User: The target is a cyanobacterial oligoketide cyclase/lipid transport protein.

Target sequence: MNEEDLLPTSLDGSELLEPEPTVEAADAVEITTEARERERCLTARIAIARPLEPIWQVLTNYEALPEFIPSLEASRRLAHPHGGVRVEQIGFQQLLRVNFRARVVLDLDEIYPEQIHFRMVEGDFRRFEGYWSLAPTTDPTAGEVTTLTYNLTVLPPRTMPVGLIAQRLRRDLTVNLLAIRQRVTGT

Starting minibinder: PPLTPEEIEEDLMLIRMALAYIEEKRAEGDDSITEEVDEEKGTITYTFSKNHATLWALLFGGPSNNQ

The predicted pose of the binder on its target:
Amino acid sequence: MNEEDLLPTSLDGSELLEPEPTVEAADAVEITTEARERERCLTARIAIARPLEPIWQVLTNYEALPEFIPSLEASRRLAHPHGGVRVEQIGFQQLLRVNFRARVVLDLDEIYPEQIHFRMVEGDFRRFEGYWSLAPTTDPTAGEVTTLTYNLTVLPPRTMPVGLIAQRLRRDLTVNLLAIRQRVTGT
Amino acid sequence: PPLTPEEIEEDLMLIRMALAYIEEKRAEGDDSITEEVDEEKGTITYTFSKNHATLWALLFGGPSNNQ
């Protein structure tokens, strides 16, 4: 129920997220984008001062993701015909006075303890795939630190503006990586 | 905080593109996109029950942990 629609401004969308992590982004999330024609490959990294195992547990607890991922309304496991991981996710986004709710189904291949590969189960994208990667290190000062890497390659249908999709993905990746770090560290 | 003019323009562009996508899919015979108007709040909600990867990427930033 969007009783926040009664707030003093005309729009609630700016209150939902916006992570303008400008202060934290300077020390937290690094994102690079590579372009090849209409294909975009985004790579985002964040250092988390924890060993990899608690991070793996957060990333693979797919049904708890809506507890801390801002635009995710629901996430639940489905049966997979060949023993892999299949997850249904429902997103919700408010843009001004227009709301969008959408469903996707993902297949994930967990290569414990370092990689989770994902792809959307058949859709209108020509390419929509990527992975999470965990790279643990021991820092002489900070102790156990894990670099969490997210990589996403997209090739949308020809009629969609790939630059806008990539720009949106960069914003959402920053928000989501910070949310994951906070969930893992409690800070 | 209120949206800046640039943020409002971005949201409007995303809305126009999502609506154009909806129109295209309905013209192709897709009946899985429903809408609900809340006249008291002045909002409309579009719900997509089939797997629309393009719309997902535009609005929600990609799959896998919904990122």

All structures and changes in binding here are computed predictions, with nothing measured in a lab.

What happens with proline in place of Thr47 and methionine in place of Pro63 in the binder?

Reply: The modelled interaction gets much weaker, so the starting design remains the incumbent. Pro63 rests against the target's Leu106, Met120 and Phe128, whereas methionine only grazes its Ser71. Binder Pro47 largely loses the target's Arg101, and proline suits strands poorly. Either replacement could be responsible.

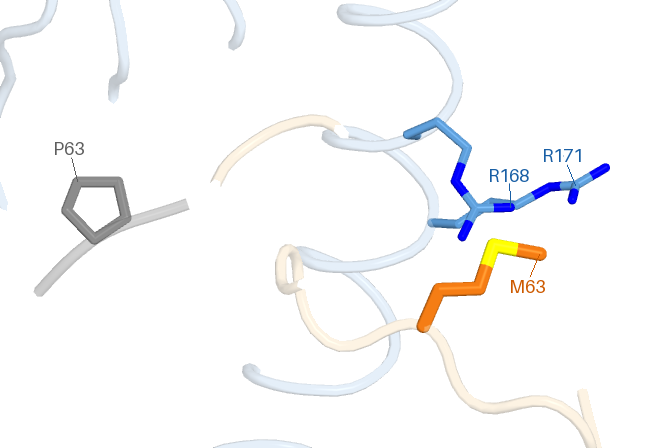
Methionine in place of Pro63 near target Arg168 and Arg171, with the old binder overlaid on the new pose (old side chain gray, new orange, target blue). Each close-up shows one of several predicted models, with close polar atoms joined by dashes; the description keeps to bonds found in a majority of the models.

User: How about threonine in place of Ile44, glycine in place of Asn51, isoleucine in place of Thr54 and tyrosine in place of Trp56?

Reply: The modelled interaction is essentially unchanged, and the incumbent stays. Binder Tyr56 leaves tryptophan's site around target Gln89 and Val104 for Phe125 and Phe128, hydrogen-bonding to Tyr150. Binder Ile54 loses hydrogen bonds to target Asp124, while Gly51 gains one. Gains and losses may cancel.

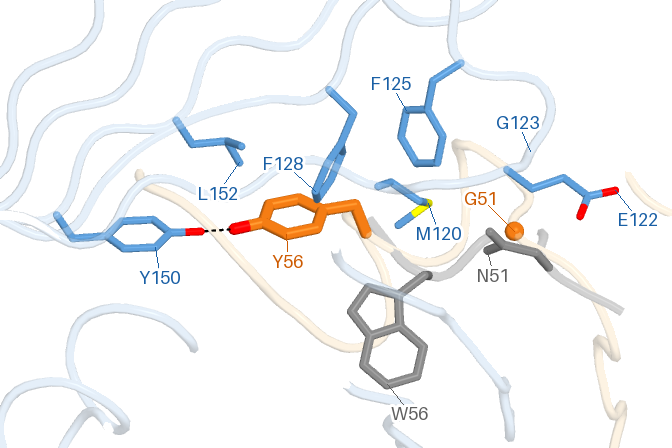
Tyrosine in place of Trp56 and glycine in place of Asn51, with target Glu122, Phe125, Phe128 and Tyr150.

User: And glutamine in place of Asp11, with alanine in place of Thr54?

Reply: This candidate strengthens the modelled interaction and becomes the incumbent. Binder Gln11 still touches target Leu95 and Leu96, and its longer, neutral side chain adds a hydrogen bond to Leu96's backbone. Binder Ala54 gives up hydrogen bonds to target Asp124 but stays against Phe125, Pro157 and Met160. Neither replacement can be credited separately.

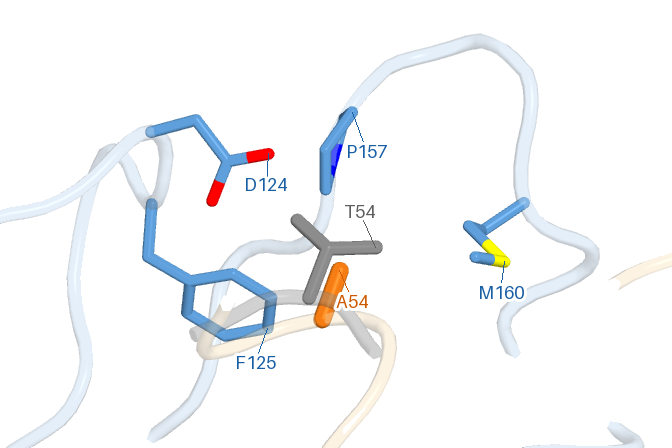
Alanine in place of Thr54, with target Asp124, Phe125, Pro157 and Met160.

User: What about valine in place of Ile15 and tyrosine in place of Phe48?

Reply: The modelled interaction weakens, and both are dropped. The shorter valine no longer reaches target Leu96. Tyrosine keeps the ring contacts with target Phe100 and Ala102 but loses a backbone hydrogen bond to Arg103, perhaps loosening the pairing of binder and target strands.

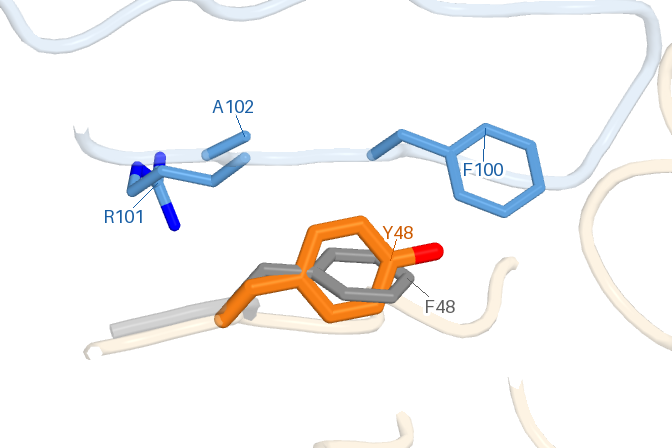
Tyrosine in place of Phe48, with target Phe100, Arg101 and Ala102.

User: Suppose we take threonine in place of Ile44, isoleucine in place of Thr47, phenylalanine in place of Ala53 and isoleucine in place of Leu55?

Reply: The modelled interaction gets stronger, making this the incumbent. In the binder's second helix, Phe53 keeps alanine's contacts with target Met120, Phe125 and Phe128 and also reaches Val104 and Leu106. Filling that hydrophobic pocket plausibly helps, though the replacement isn't isolated. Binder Thr44 preserves its strand's backbone bonds, while Ile47 and Ile55 hardly meet the target.

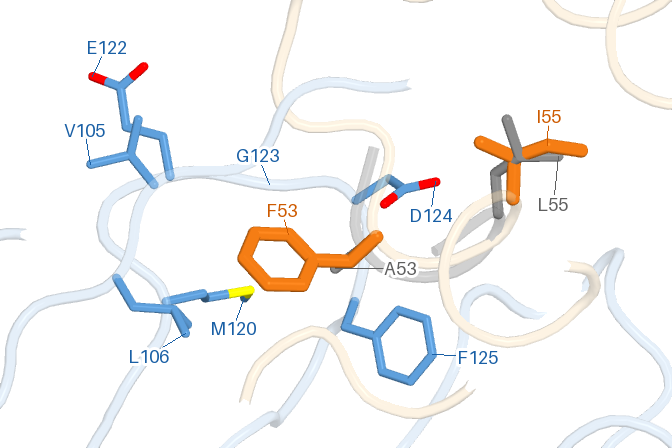
Phenylalanine in place of Ala53 and isoleucine in place of Leu55, with target Leu106, Met120 and Phe125.

User: What comes of methionine in place of Leu14, arginine in place of Glu24, valine in place of Ile55 and lysine in place of Ala57?

Reply: A weaker modelled interaction, so the incumbent holds. Binder Ala57 touches target Ile165 and Leu169; lysine lies against Phe125 and Phe128 instead, bringing charge into greasy surroundings, which may be costly. Binder Arg24 also loses glutamate's hydrogen bond to target Thr159.

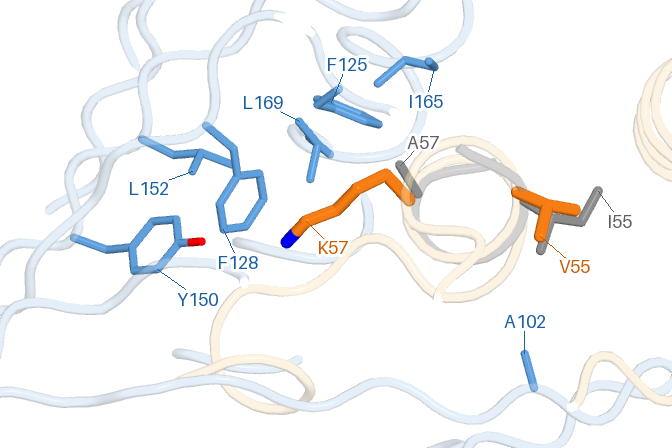
Lysine in place of Ala57 and valine in place of Ile55, with target Phe125, Phe128, Ile165 and Leu169.

User: And tyrosine in place of Leu14, glutamine in place of Phe48, phenylalanine in place of Ala54 and tryptophan in place of Leu58?

Reply: The modelled interaction weakens sharply, and none is kept. The binder sits differently: its Phe54 moves from target Phe125 to Phe100, and its Trp58 leaves target Leu164 and Ile165 for Val104. Together, the bulky rings may displace the helix. Binder Gln48 also loses phenylalanine's hydrophobic contacts.

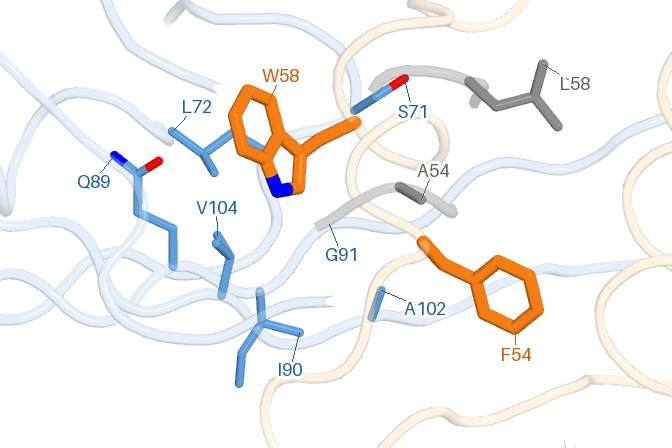
Tryptophan in place of Leu58 and phenylalanine in place of Ala54, old binder overlaid on the new pose, with target Gln89, Ala102 and Val104.

User: How does histidine in place of Phe48 fare with leucine in place of Phe60?

Reply: The modelled interaction is far weaker, so the incumbent stands. Binder Phe60 spans target Gly91, Phe92, Gln93, Phe100 and Ala102; leucine retains only Gly91. Binder His48 loses target Phe100 too, and the binder changes position. The two phenylalanines probably anchor it to the target's sheet.

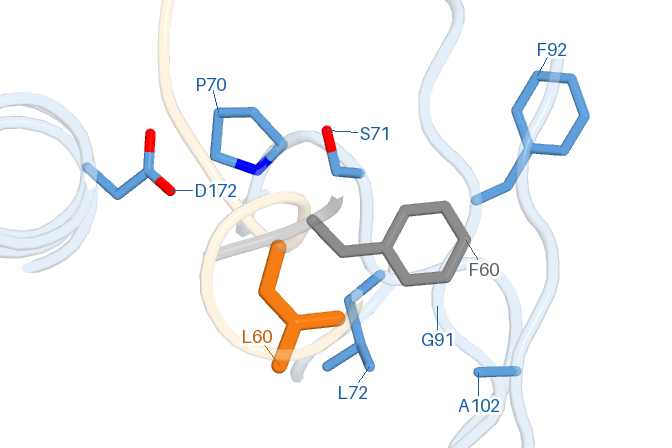
Leucine in place of Phe60, with target Gly91, Phe92 and Ala102.

User: What about tyrosine in place of Phe53 and asparagine in place of Ile55?

Reply: This pair weakens the modelled interaction and is set aside. The binder moves, and its Tyr53 keeps only target Phe125 from the pocket, while its Asn55 meets target Pro157. Added polarity may suit this hydrophobic region poorly.

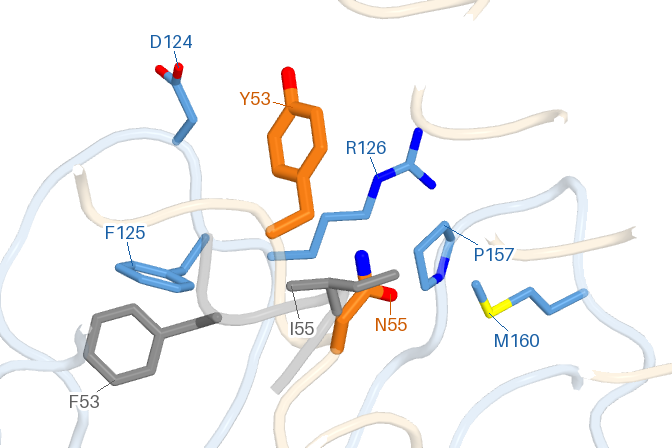
Tyrosine in place of Phe53 and asparagine in place of Ile55, old binder overlaid on the new pose, with target Asp124, Phe125 and Pro157.

User: And arginine in place of Tyr46, with isoleucine in place of Ala54?

Reply: The modelled interaction holds about level, leaving the incumbent as it is. Binder Arg46 loses target Val98 but keeps the backbone bonds to Asn99 and Arg101. Binder Ile54 adds contacts with target Pro156 and Ile165, so there seems to be room for more than alanine.

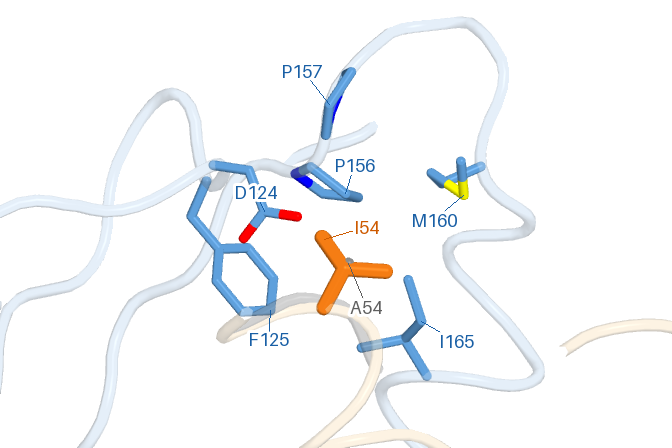
Isoleucine in place of Ala54, with target Phe125, Pro156, Met160 and Ile165.

User: What do leucine in place of Glu7 and leucine in place of Thr43 do?

Reply: They leave the modelled interaction about the same and aren't adopted. Binder position 7 has no consistent target contact either way, and Leu43 leans on the target's Arg97 just as threonine does.

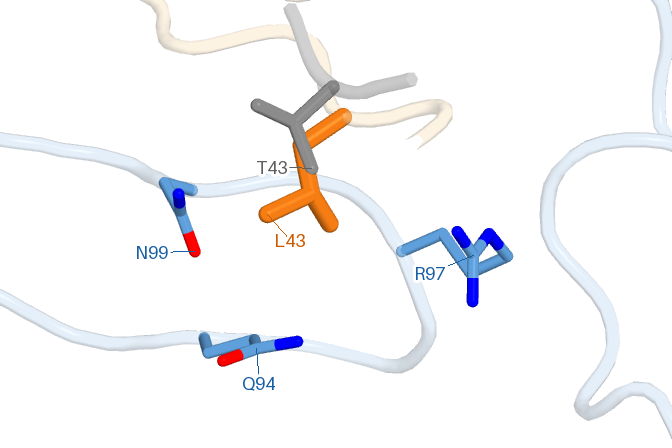
Leucine in place of Thr43, with target Gln94, Arg97 and Asn99.

User: Consider glutamine in place of Ile15, leucine in place of Ala18, tyrosine in place of Phe48 and tyrosine in place of Phe53.

Reply: The modelled interaction becomes much weaker, and the incumbent stays. The contacts explain little: both tyrosines keep their predecessors' partners, and binder Tyr53 even adds a hydrogen bond to target Val105's backbone. Burying polar groups may carry a cost, including binder Gln15, which loses target Leu96.

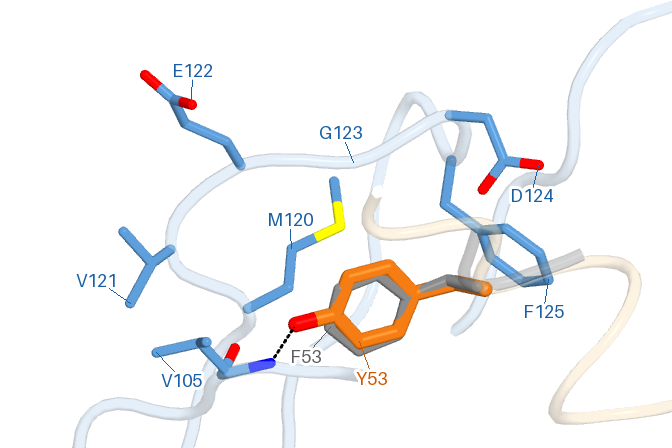
Tyrosine in place of Phe53, with target Val105, Met120, Gly123 and Phe125.

User: And aspartate in place of Gln11, valine in place of Phe48, methionine in place of Leu58 and tryptophan in place of Asn65?

Reply: This candidate greatly weakens the modelled interaction and is dropped. Binder Trp65 gains extensive contact, including target Tyr62, Phe118 and Trp132, where asparagine makes little. But Asp11 loses the hydrogen bond to target Leu96, Val48 loses target Phe100, and Met58 trades target Leu164 and Ile165 for Met160. Those losses could mask any benefit from tryptophan.

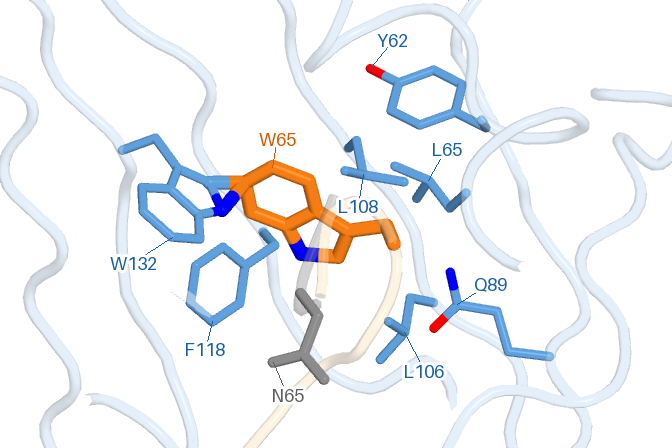
Tryptophan in place of Asn65, old binder overlaid on the new pose, with target Tyr62, Phe118 and Trp132.

User: What about alanine in place of Gln11, glycine in place of Lys25, isoleucine in place of Phe48 and leucine in place of Phe60?

Reply: The modelled interaction gets weaker, so none carries forward. Binder Ile48 and Leu60 both lose target Phe100, again suggesting that aliphatic side chains cover this sheet less well than rings. Binder Ala11 cannot make glutamine's hydrogen bond, and Gly25 may destabilize the first helix.

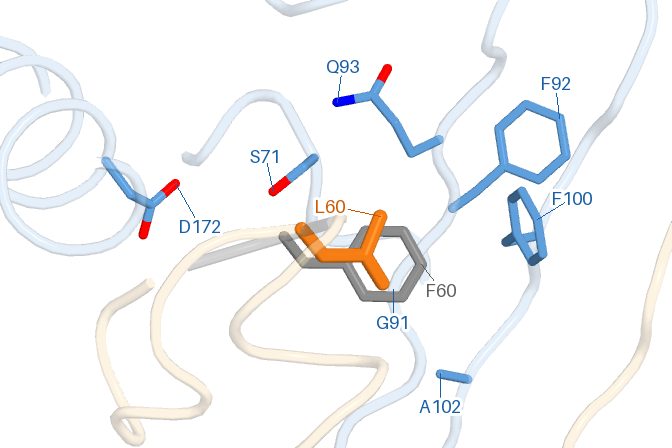
Leucine in place of Phe60, with target Ser71, Gln93, Phe100 and Asp172.

User: And leucine in place of Glu24, leucine in place of Tyr46, tryptophan in place of Leu58 and asparagine in place of Gly61?

Reply: The modelled interaction comes out weaker, and the incumbent stays. Binder Leu46 and Trp58 preserve the earlier contacts. However, Leu24 loses the hydrogen bond to target Thr159, and Asn61 loses glycine's backbone bond to target Asp172, possibly because that loop needs glycine's flexibility.

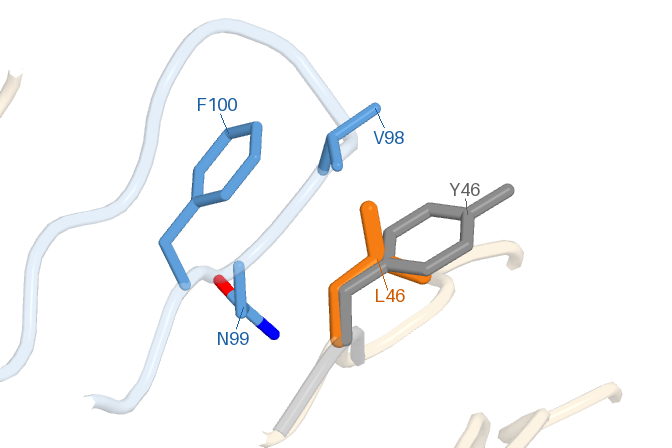
Leucine in place of Tyr46, with target Val98, Asn99 and Phe100.

User: Which design is best overall?

Reply: The incumbent, carrying Gln11, Thr44, Ile47, Phe53, Ala54 and Ile55, which has a stronger modelled interaction than the start and a confidently predicted interface.

Final sequence: PPLTPEEIEEQLMLIRMALAYIEEKRAEGDDSITEEVDEEKGTTTYIFSKNHFAIWALLFGGPSNNQ

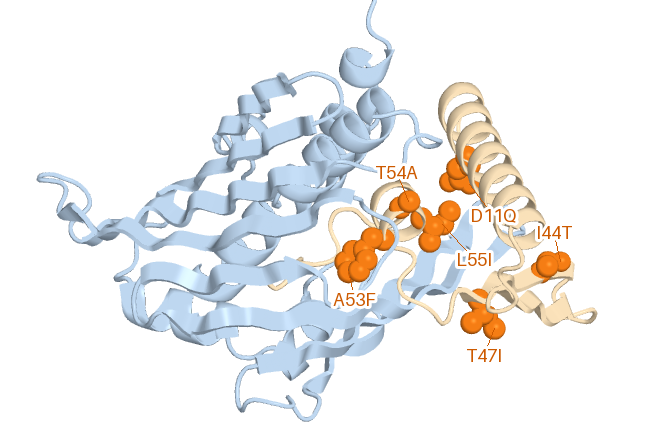
The final complex, target pale blue and binder pale orange, with side chains that differ from the start as orange spheres.

User: What does this target want from a binder?

Reply: The predictions favor a binder strand paired with target Arg97 through Arg103, plus hydrophobic anchors. Binder Phe48 and Phe60 cover target Phe100 and Ala102, while Phe53 fills the pocket around target Leu106, Met120 and Phe125. Binder Ile15, Ala57 and Leu58 supply aliphatic contacts, and Gln11, Glu24 and Gly61 supply hydrogen bonds. Binder positions 7, 43 and 44 look tolerant, and 54 accommodates alanine or isoleucine.

The predictions argue against replacing Phe48 or Phe60, adding a hydroxyl to Phe53, putting charge at 57, or crowding 54 and 58 with rings. Because every candidate combines replacements, each preference remains an inference.